# Substitutions in a minibinder against a lactoylglutathione lyase family enzyme

The target is a catechol 2,3-dioxygenase-like lactoylglutathione lyase family enzyme from Bacteroidota.

Target sequence: MITGLYETHIYVENLQNSIAFYKNILGLEQCRYEEDRKIAFFWIGKPQEAMLGLWEKPKNEIDKRHFAFRCDKEYILNESVDFLKAHDLKPYNFLKNGSEQPMVFAWMPAVAIYFLDPDGHQLEFISILEGNARPELGVISFEEWERIKT

Starting binder sequence: GLEVSEPVEVEVNYKGKDYLYVAKKIYDEETGKTRVQPLIYYPDDDNPVNMFDFDEDEVKEIIEKGEEKLNQ

The predicted pose of the binder on its target:
Amino acid sequence: MITGLYETHIYVENLQNSIAFYKNILGLEQCRYEEDRKIAFFWIGKPQEAMLGLWEKPKNEIDKRHFAFRCDKEYILNESVDFLKAHDLKPYNFLKNGSEQPMVFAWMPAVAIYFLDPDGHQLEFISILEGNARPELGVISFEEWERIKT
Amino acid sequence: GLEVSEPVEVEVNYKGKDYLYVAKKIYDEETGKTRVQPLIYYPDDDNPVNMFDFDEDEVKEIIEKGEEKLNQ
């Protein structure tokens, strides 16, 4: 039976630039590099838990992808926005309403914030929240969630 | 608490393609403020929401067109 998602792979225009992004900015641990094939692999979380693969391709072969990193709730709420902005990244939310603050998917429930990698892949920090799901509320602020959660 | 209105919807043409703009109002009893939660759908397939296809400026333009239609 399936027990989880192990790996995902994305195309990037400049492999060294993306290695610097995922390794030095996001702090992922590189586990494989193959210069001849123009690939780099990274552990997500603990080694052998999950992997991200980067494959260098011409710009016109890059389709923009989306995936999310599981993070601590307190990091998302208290640190992630300043962290992203300090690295010249723009935080955004699912509604794309101009706010840079994390928002809550009330149906999961989860708190999340989005940003782009160098190629425009849509990345996300997400943490599952305690409490009963409220799918009718859609996407709300964390402050609102804290006031209504049960 | 939070109170949610029944959604209203209109078709919006954006760059030659039709989308469905869906708006619901959320009333926050603690602040007394109401806000719109907008979503954008593809009207001609089974995929209900595609916020990822648009950047913030595109979302803003579609929302503006949708709100203009709703206020007609």
């Amino acid at each position: 039976m399936i027990t989880g998602l192990y790996e995902t792979h994305i195309y990037v225009e400049n492999l060294q630039n993306s290695i610097a992004f995922y390794k030095n900015i996001l702090g992922l641990e590189q586990c494989r590099y193959e210069e001849d094939r123009k690939i780099a692999f990274f552990w997500i979380g603990k080694p052998q838990e999950a992997m991200l693969g980067l494959w260098e391709k011409p710009k016109n072969e890059i389709d923009k992808r989306h995936f999310a990193f599981r993070c601590d709730k307190e990091y998302i709420l208290n640190e992630s926005v300043d962290f992203l902005k300090a690295h010249d990244l723009k935080p955004y939310n699912f509604l794309k309403n101009g706010s840079e603050q994390p928002m809550v998917f009330a149906w999961m429930p989860a708190v999340a914030i989005y940003f782009l990698d160098p190629d425009g892949h849509q990345l996300e920090f997400i943490s599952i929240l305690e409490g009963n799901a409220r799918p009718e509320l859609g996407v709300i602020s964390f402050e609102e969630w804290e006031r209504i959660k049960t | 608490g939070l109170e949610v209105s029944e959604p209203v919807e209109v078709e919006v043409n954006y760059k030659g393609k039709d989308y469905l703009y869906v708006a619901k109002k959320i009333y926050d009893e603690e602040t007394g403020k109401t806000r719109v939660q907008p979503l954008i759908y593809y009207p001609d397939d089974d995929n209900p929401v595609n916020m990822f296809d648009f950047d913030e400026d595109e979302v803003k333009e579609i929302i503006e067109k949708g709100e203009e239609k709703l206020n007609q």

All structures and binding outcomes here are computed predictions, and none comes from an experiment.

## Polar and charged contacts

Does predicted binding get worse or better with Gln37 to Glu, Asp55 to Glu and Glu56 to Arg in the binder? Strand residue Gln37 hydrogen-bonds to the backbone of target Leu137 and Val139. Loop residue Asp55 grazes target Lys96, and helical Glu56 forms a salt bridge with target Lys90.

Prediction: Much worse, most likely, with no reliable pose. Glu cannot donate hydrogen bonds as Gln does, and Arg would face lysines, so either may contribute. The starting design remains the template, the best design so far.

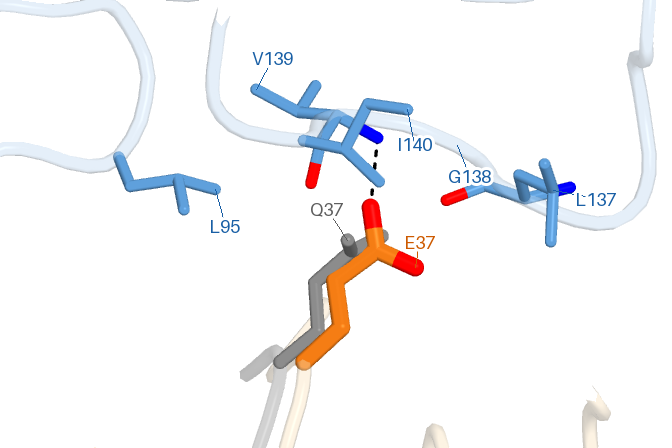
Gln37 to Glu near target Leu137 and Val139, with the old side chain gray, the new one orange and target residues blue. Throughout, dashed lines are the polar contacts of just the one model drawn; a bond that most other predictions lack is treated as absent in the text.

Would Asp28 to Lys hurt or help? This strand aspartate pairs with target Arg147 but also lies near target Glu144.

Prediction: It hurts. Lys28 puts a positive charge beside Arg147, probably replacing attraction with repulsion.

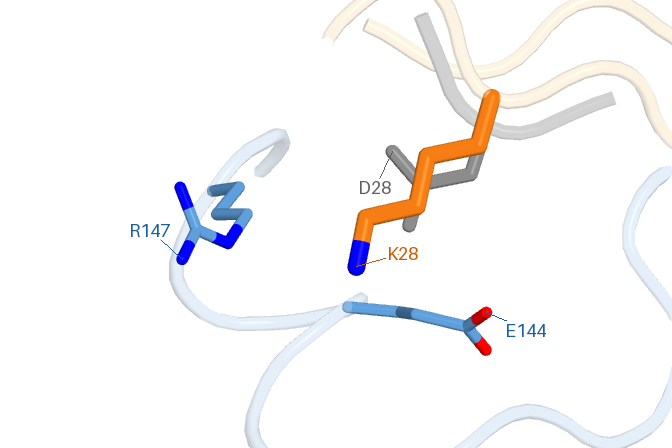
Asp28 to Lys beside target Glu144 and Arg147.

With Glu56 to Gly, is modelled binding tightened or loosened? Besides pairing with target Lys90, Glu56 rests against target Lys96.

Prediction: Loosened, by the look of it. Gly56 makes no lasting contact, and glycine may also destabilize the helix.

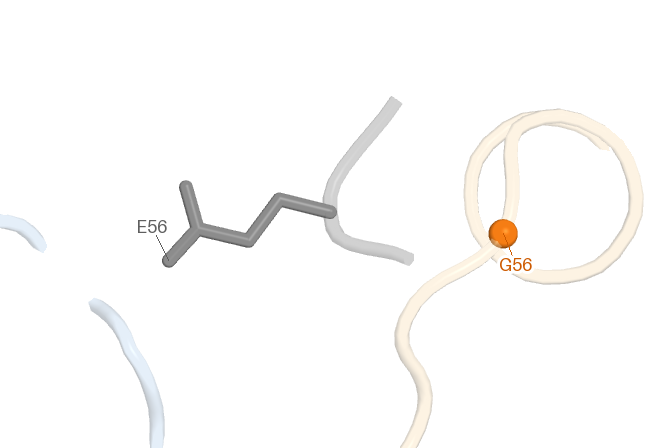
Glu56 to Gly, with the old binder laid onto the new pose and no target residue close enough to draw.

## Nonpolar contacts along the strands

Do Val4 to Ala and Leu39 to Phe hurt binding? On the binder's strands, Val4 contacts target Leu137, while Leu39 only brushes target Phe94 and Leu95.

Prediction: No, they help, and this variant becomes the template. Ala4 lies against target Glu136, and Phe39 meets target Phe94, Leu95 and Val139. The ring plausibly fills a nonpolar gap, though neither substitution is tried alone.

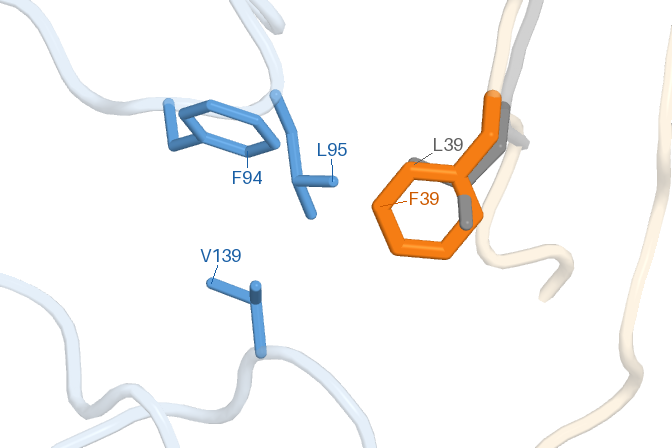
Leu39 to Phe beside target Phe94, Leu95 and Val139.

Is binding worse or better with Leu2 to Arg, Ile26 to Leu and Gln37 to Tyr? Leu2, on the first strand, nestles among target Leu137, Ile140, Glu144 and Ile148. Ile26 skims target Leu137, and Gln37 holds the target backbone.

Prediction: Far worse, most likely, and no dependable pose emerges. A charge in a largely nonpolar patch, or a ring replacing the amide, could be responsible.

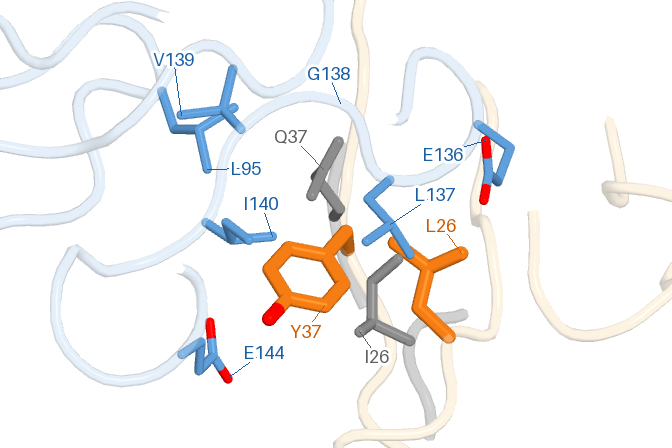
Gln37 to Tyr and Ile26 to Leu, laid onto the earlier pose near target Leu137, Val139 and Ile140.

Would Ala4 to Leu with Val49 to Leu hurt or help? Ala4 touches target Glu136, and Val49, in the first helix, touches target Phe94.

Prediction: They hurt considerably. Leu4 reaches target Glu136 and Leu137, but Leu49 nearly loses Phe94. The longer side chains may fit poorly.

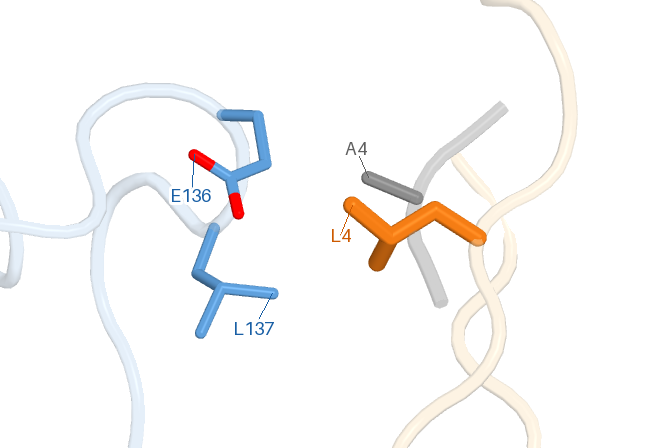
Ala4 to Leu beside target Glu136 and Leu137.

## Around target Arg147, Glu144 and Lys96

With Glu30 to Asp, Asn50 to Ala and Ile63 to Val, is binding tightened or loosened? Loop residue Glu30 leans on target Arg147, while the other two, both helical, have no regular target contact.

Prediction: Tightened, by the look of it, and the template takes all three substitutions. Asp30 forms a salt bridge with Arg147, while Ala50 and Val63 stay off the target. The shorter acid may be better placed, but its share of the gain is unknown.

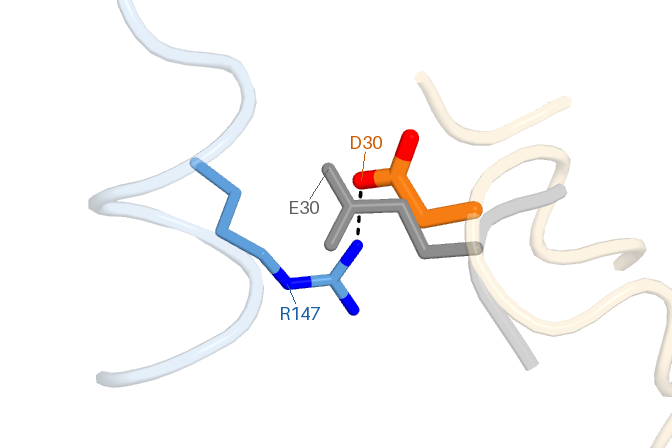
Glu30 to Asp beside target Arg147.

Do Arg35 to Phe and Val59 to Gln hurt binding? Strand residue Arg35 pairs with target Glu144, and Val59, in the second helix, rests on target Lys96.

Prediction: Yes, they hurt. Phe35 touches Glu144 without a salt bridge. Gln59 hydrogen-bonds to target Lys96 and the Leu95 backbone, but binder Leu2 and Lys24 lose their hydrogen bonds to the target. The losses apparently outweigh the additions.

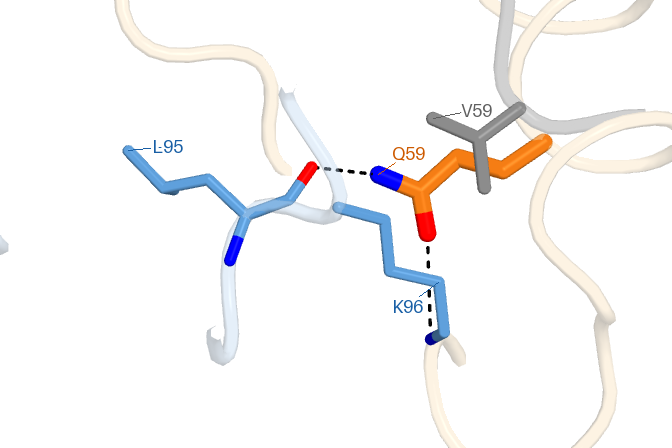
Val59 to Gln beside target Leu95 and Lys96.

Does binding get worse or better with Arg35 to Trp, Phe54 to Asp and Glu56 to His? Arg35 and Glu56 pair with target Glu144 and Lys90 respectively, and the loop backbone at Phe54 hydrogen-bonds to target Lys96.

Prediction: Much worse, most likely, with no credible pose. Removing salt bridges from both sides of the interface is one possible cause.

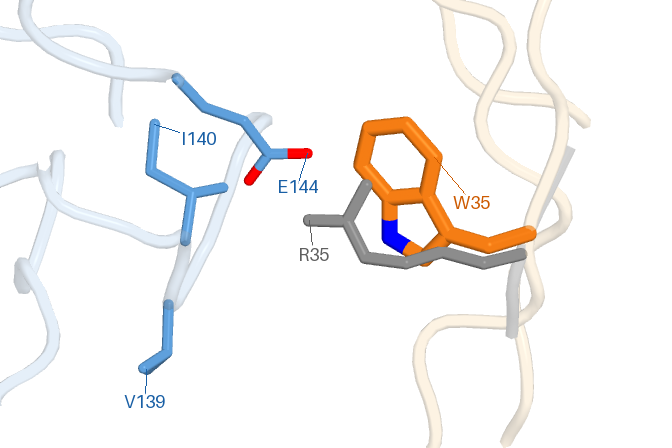
Arg35 to Trp, laid onto the earlier pose near target Val139, Ile140 and Glu144.

## The patches at target Leu137 and Phe94

Would Ala4 to Val, Ile26 to Phe and Met51 to Ile hurt or help? Ala4 meets target Glu136, and Ile26 grazes target Leu137. Helical Met51 contacts target Leu95 and bonds through its backbone to target Lys96.

Prediction: They hurt badly. Val4 and Phe26 both contact target Leu137, Phe26 also reaches target Ile140, and Ile51 adds target Phe94. Binder Leu2 loses its backbone bond to target Arg134, but the contacts hardly explain so large a decline.

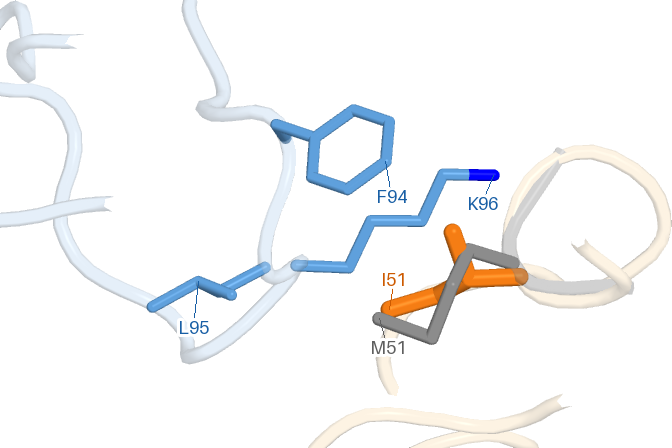
Met51 to Ile beside target Phe94, Leu95 and Lys96.

With Leu2 to Ala, Lys24 to Glu and Arg35 to Lys, is binding tightened or loosened? Leu2 fills the patch around target Ile140, strand residue Lys24 hydrogen-bonds to the backbone of target Glu136, and Arg35 pairs with target Glu144.

Prediction: Greatly loosened, it appears, and no pose is trustworthy. Ala would leave the patch underfilled, and Glu would bring like charges together, but their effects cannot be separated.

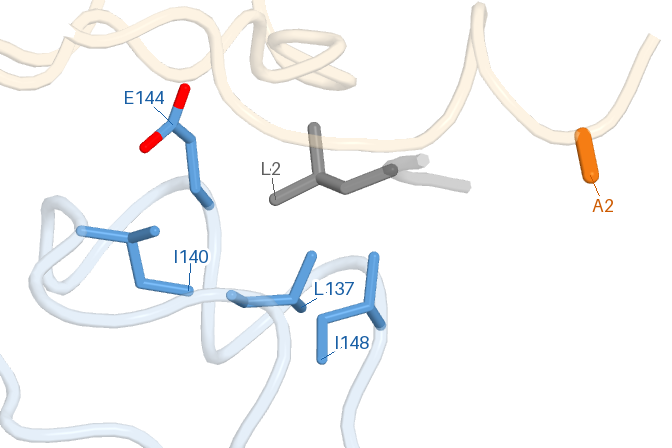
Leu2 to Ala, laid onto the earlier pose near target Leu137, Ile140, Glu144 and Ile148.

Do Phe39 to Ala, Met51 to Phe and Val59 to Trp hurt binding? Phe39 covers target Phe94 and Leu95, Met51 touches target Leu95, and Val59 touches target Lys96.

Prediction: Yes, they hurt. Phe51 reaches target Tyr92, Phe94, Lys96 and Tyr114, and Trp59 bonds to the target Leu95 backbone. However, Ala39 loses contact and binder Phe52 leaves Phe94, so the new rings seem not to compensate.

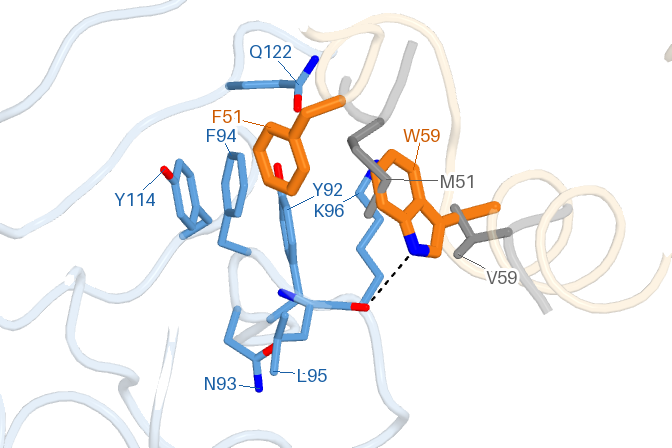
Met51 to Phe and Val59 to Trp near target Tyr92, Phe94, Leu95, Lys96 and Tyr114.

## The fourth strand and second helix

Is binding worse or better with Gln37 to Asn and Glu56 to Leu? Gln37 bonds to the backbone of target Leu137 and Val139, and Glu56 engages target Lys90 and Lys96.

Prediction: Far worse, most likely. Asn37 keeps only the Val139 bond, perhaps being too short to span both sites. Leu56 still touches Lys96 but cannot form the salt bridge.

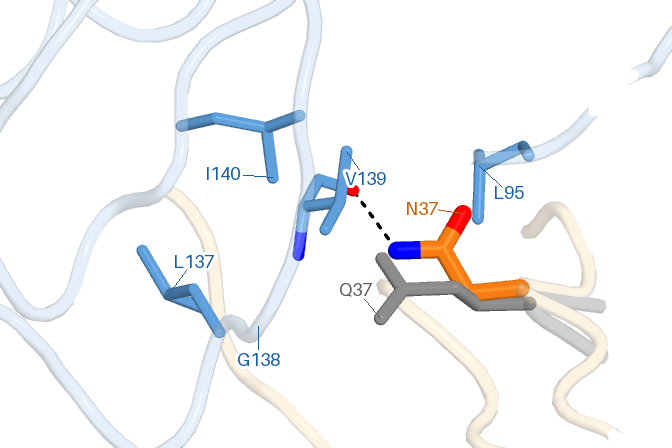
Gln37 to Asn beside target Leu137, Gly138 and Val139.

Would Phe39 to Tyr with Glu56 to Gln hurt or help? Phe39 lies on target Phe94 and Leu95, and Glu56 pairs with target Lys90.

Prediction: Neither, so the template stays. Tyr39 keeps the ring contacts and bonds to the target Val139 backbone, while Gln56 bonds to the target Gly98 backbone. These hydrogen bonds may offset the lost salt bridge.

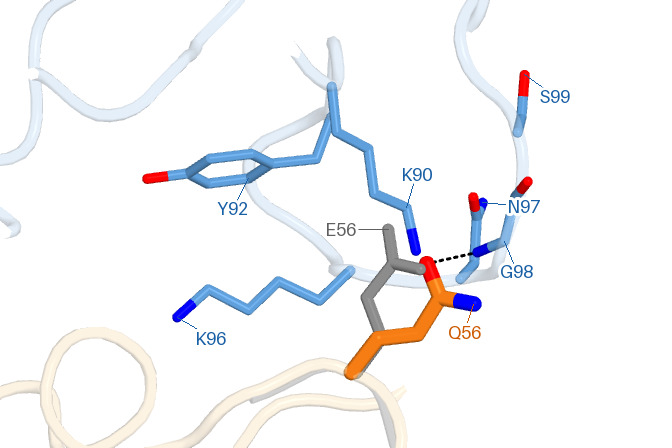
Glu56 to Gln near target Lys90, Lys96 and Gly98.

With Val59 to Asn, is modelled binding tightened or loosened? Val59 sits against target Lys96.

Prediction: Loosened, by the look of it. Asn59 scarcely reaches the lysine. A compact nonpolar group probably suits the hydrocarbon part of that side chain better.

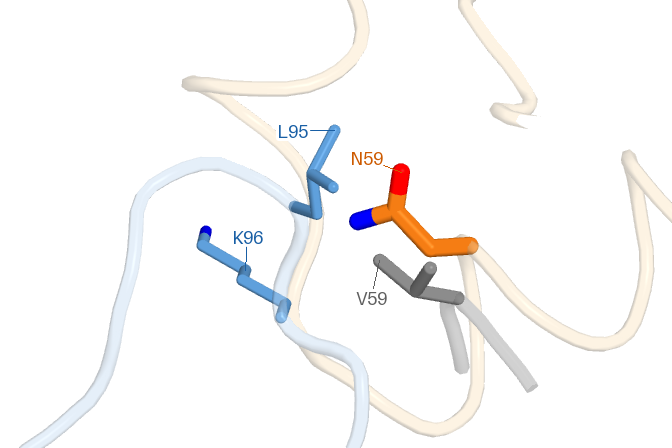
Val59 to Asn beside target Leu95 and Lys96.

## Loops and the periphery

Does Asn47 to Ser hurt binding? This loop residue has no consistent target contact.

Prediction: No, it helps, and the variant becomes the template. Ser47 also stays off the target, but binder Lys24 now lies against target Glu136 and Phe39 regains target Val139. The effect is presumably indirect, perhaps through loop shape.

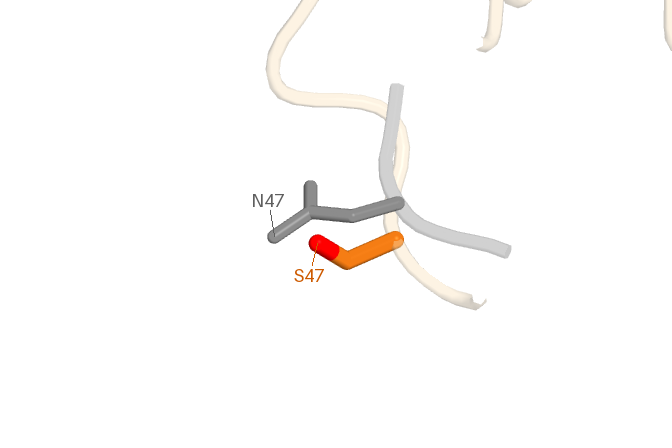
Asn47 to Ser, with no target residue close enough to draw.

Does binding get worse or better with Glu3 to Ile, Pro38 to Trp and Glu56 to Asp? Strand residues Glu3 and Pro38 brush target Leu137 and Leu95 respectively, while Glu56 pairs with target Lys90.

Prediction: Much worse, most likely. Ile3 makes no lasting contact, and Trp38 and Asp56 only graze target Lys96. Binder Lys24, Ile26 and Phe39 also lose contacts. Asp may be too short for the salt bridge, and replacing proline may disturb the strand.

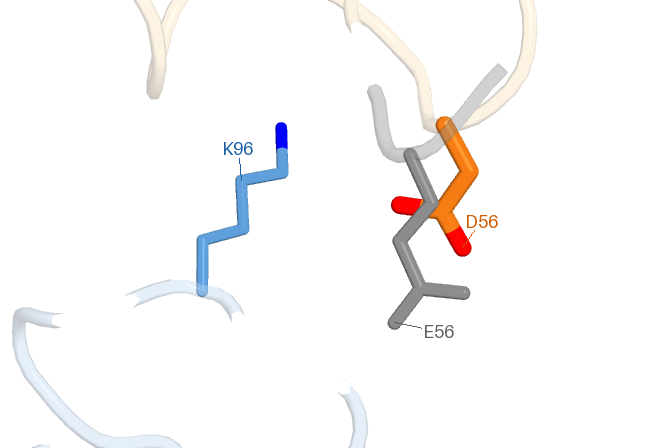
Glu56 to Asp near target Lys96, with the old binder laid onto the new pose.

Would Val10 to Ala with Asp44 to Gly hurt or help? Neither the strand valine nor the loop aspartate regularly touches the target.

Prediction: Neither, and the template is kept. Both positions remain outside the interface, which may explain the tolerance.

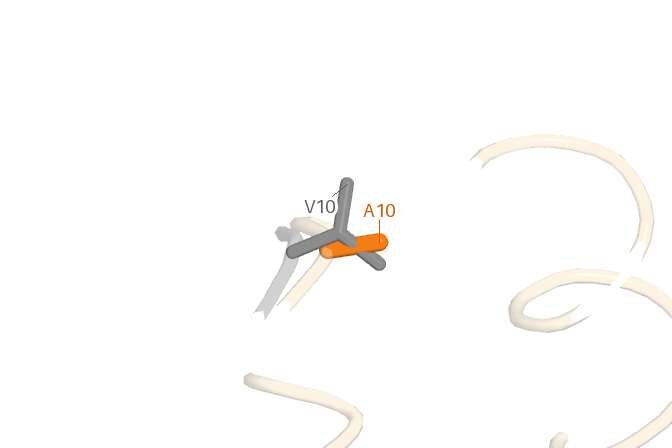
Val10 to Ala, with no target residue close enough to draw.

With Glu6 to Lys and Val10 to Ala, is binding tightened or loosened? Loop residue Glu6, like Val10, has no stable target contact.

Prediction: Loosened, it seems. Neither new residue touches the target, and the contact shifts elsewhere offer no clear explanation. Since Ala10 is tolerated in the previous variant, the charge reversal is the likelier cause.

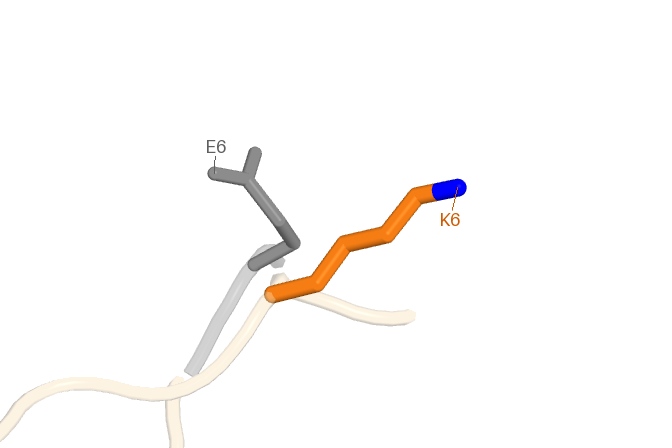
Glu6 to Lys, with no target residue close enough to draw.

## What the target wants from a binder

The best design carries Val4 to Ala, Glu30 to Asp, Leu39 to Phe, Asn47 to Ser, Asn50 to Ala and Ile63 to Val. It is predicted to bind far better than the start, with a confidently modelled interface.

Final binder sequence: GLEASEPVEVEVNYKGKDYLYVAKKIYDEDTGKTRVQPFIYYPDDDSPVAMFDFDEDEVKEIVEKGEEKLNQ

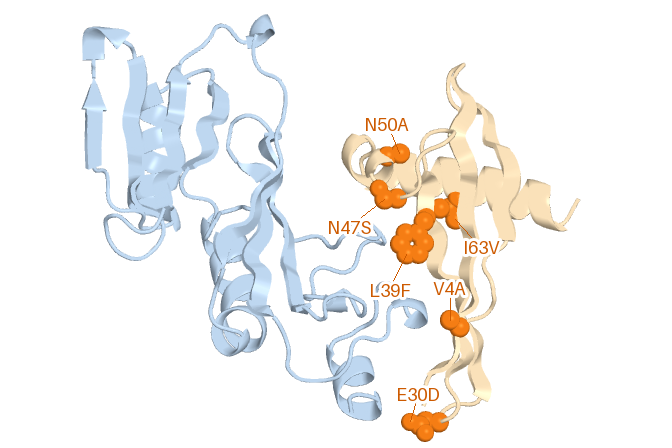
The final complex, with the target pale blue, the binder pale orange and side chains that differ from the start as orange spheres.

The predictions favor covering two nonpolar patches. Binder Leu2 and Ile26 meet the one around target Leu137, while an aromatic ring at 39, Pro48 and Met51 meet the one around target Phe94. Binder Phe52, never varied, extends this contact to target His66, Tyr114 and Gln122. Between the patches, the predictions favor Gln37, whose amide spans two target backbone sites.

At the rim, they favor acids at binder positions 28 and 30 for target Arg147, Arg35 for target Glu144 and Lys24 for the target Glu136 backbone. Near target Lys90 and Lys96, they favor Val59 and Glu56, with Gln56 tolerated alongside Tyr39. Small residues at 4 and 47 also appear suitable.

The clearest things to avoid, on these predictions, are Lys at 28, Gly at 56 and Asn at 59. Replacing Leu2, Arg35 or Gln37, or enlarging Ala4, also fares poorly, though only in combination with other substitutions. Added bulk and extra contacts do not by themselves improve predicted binding.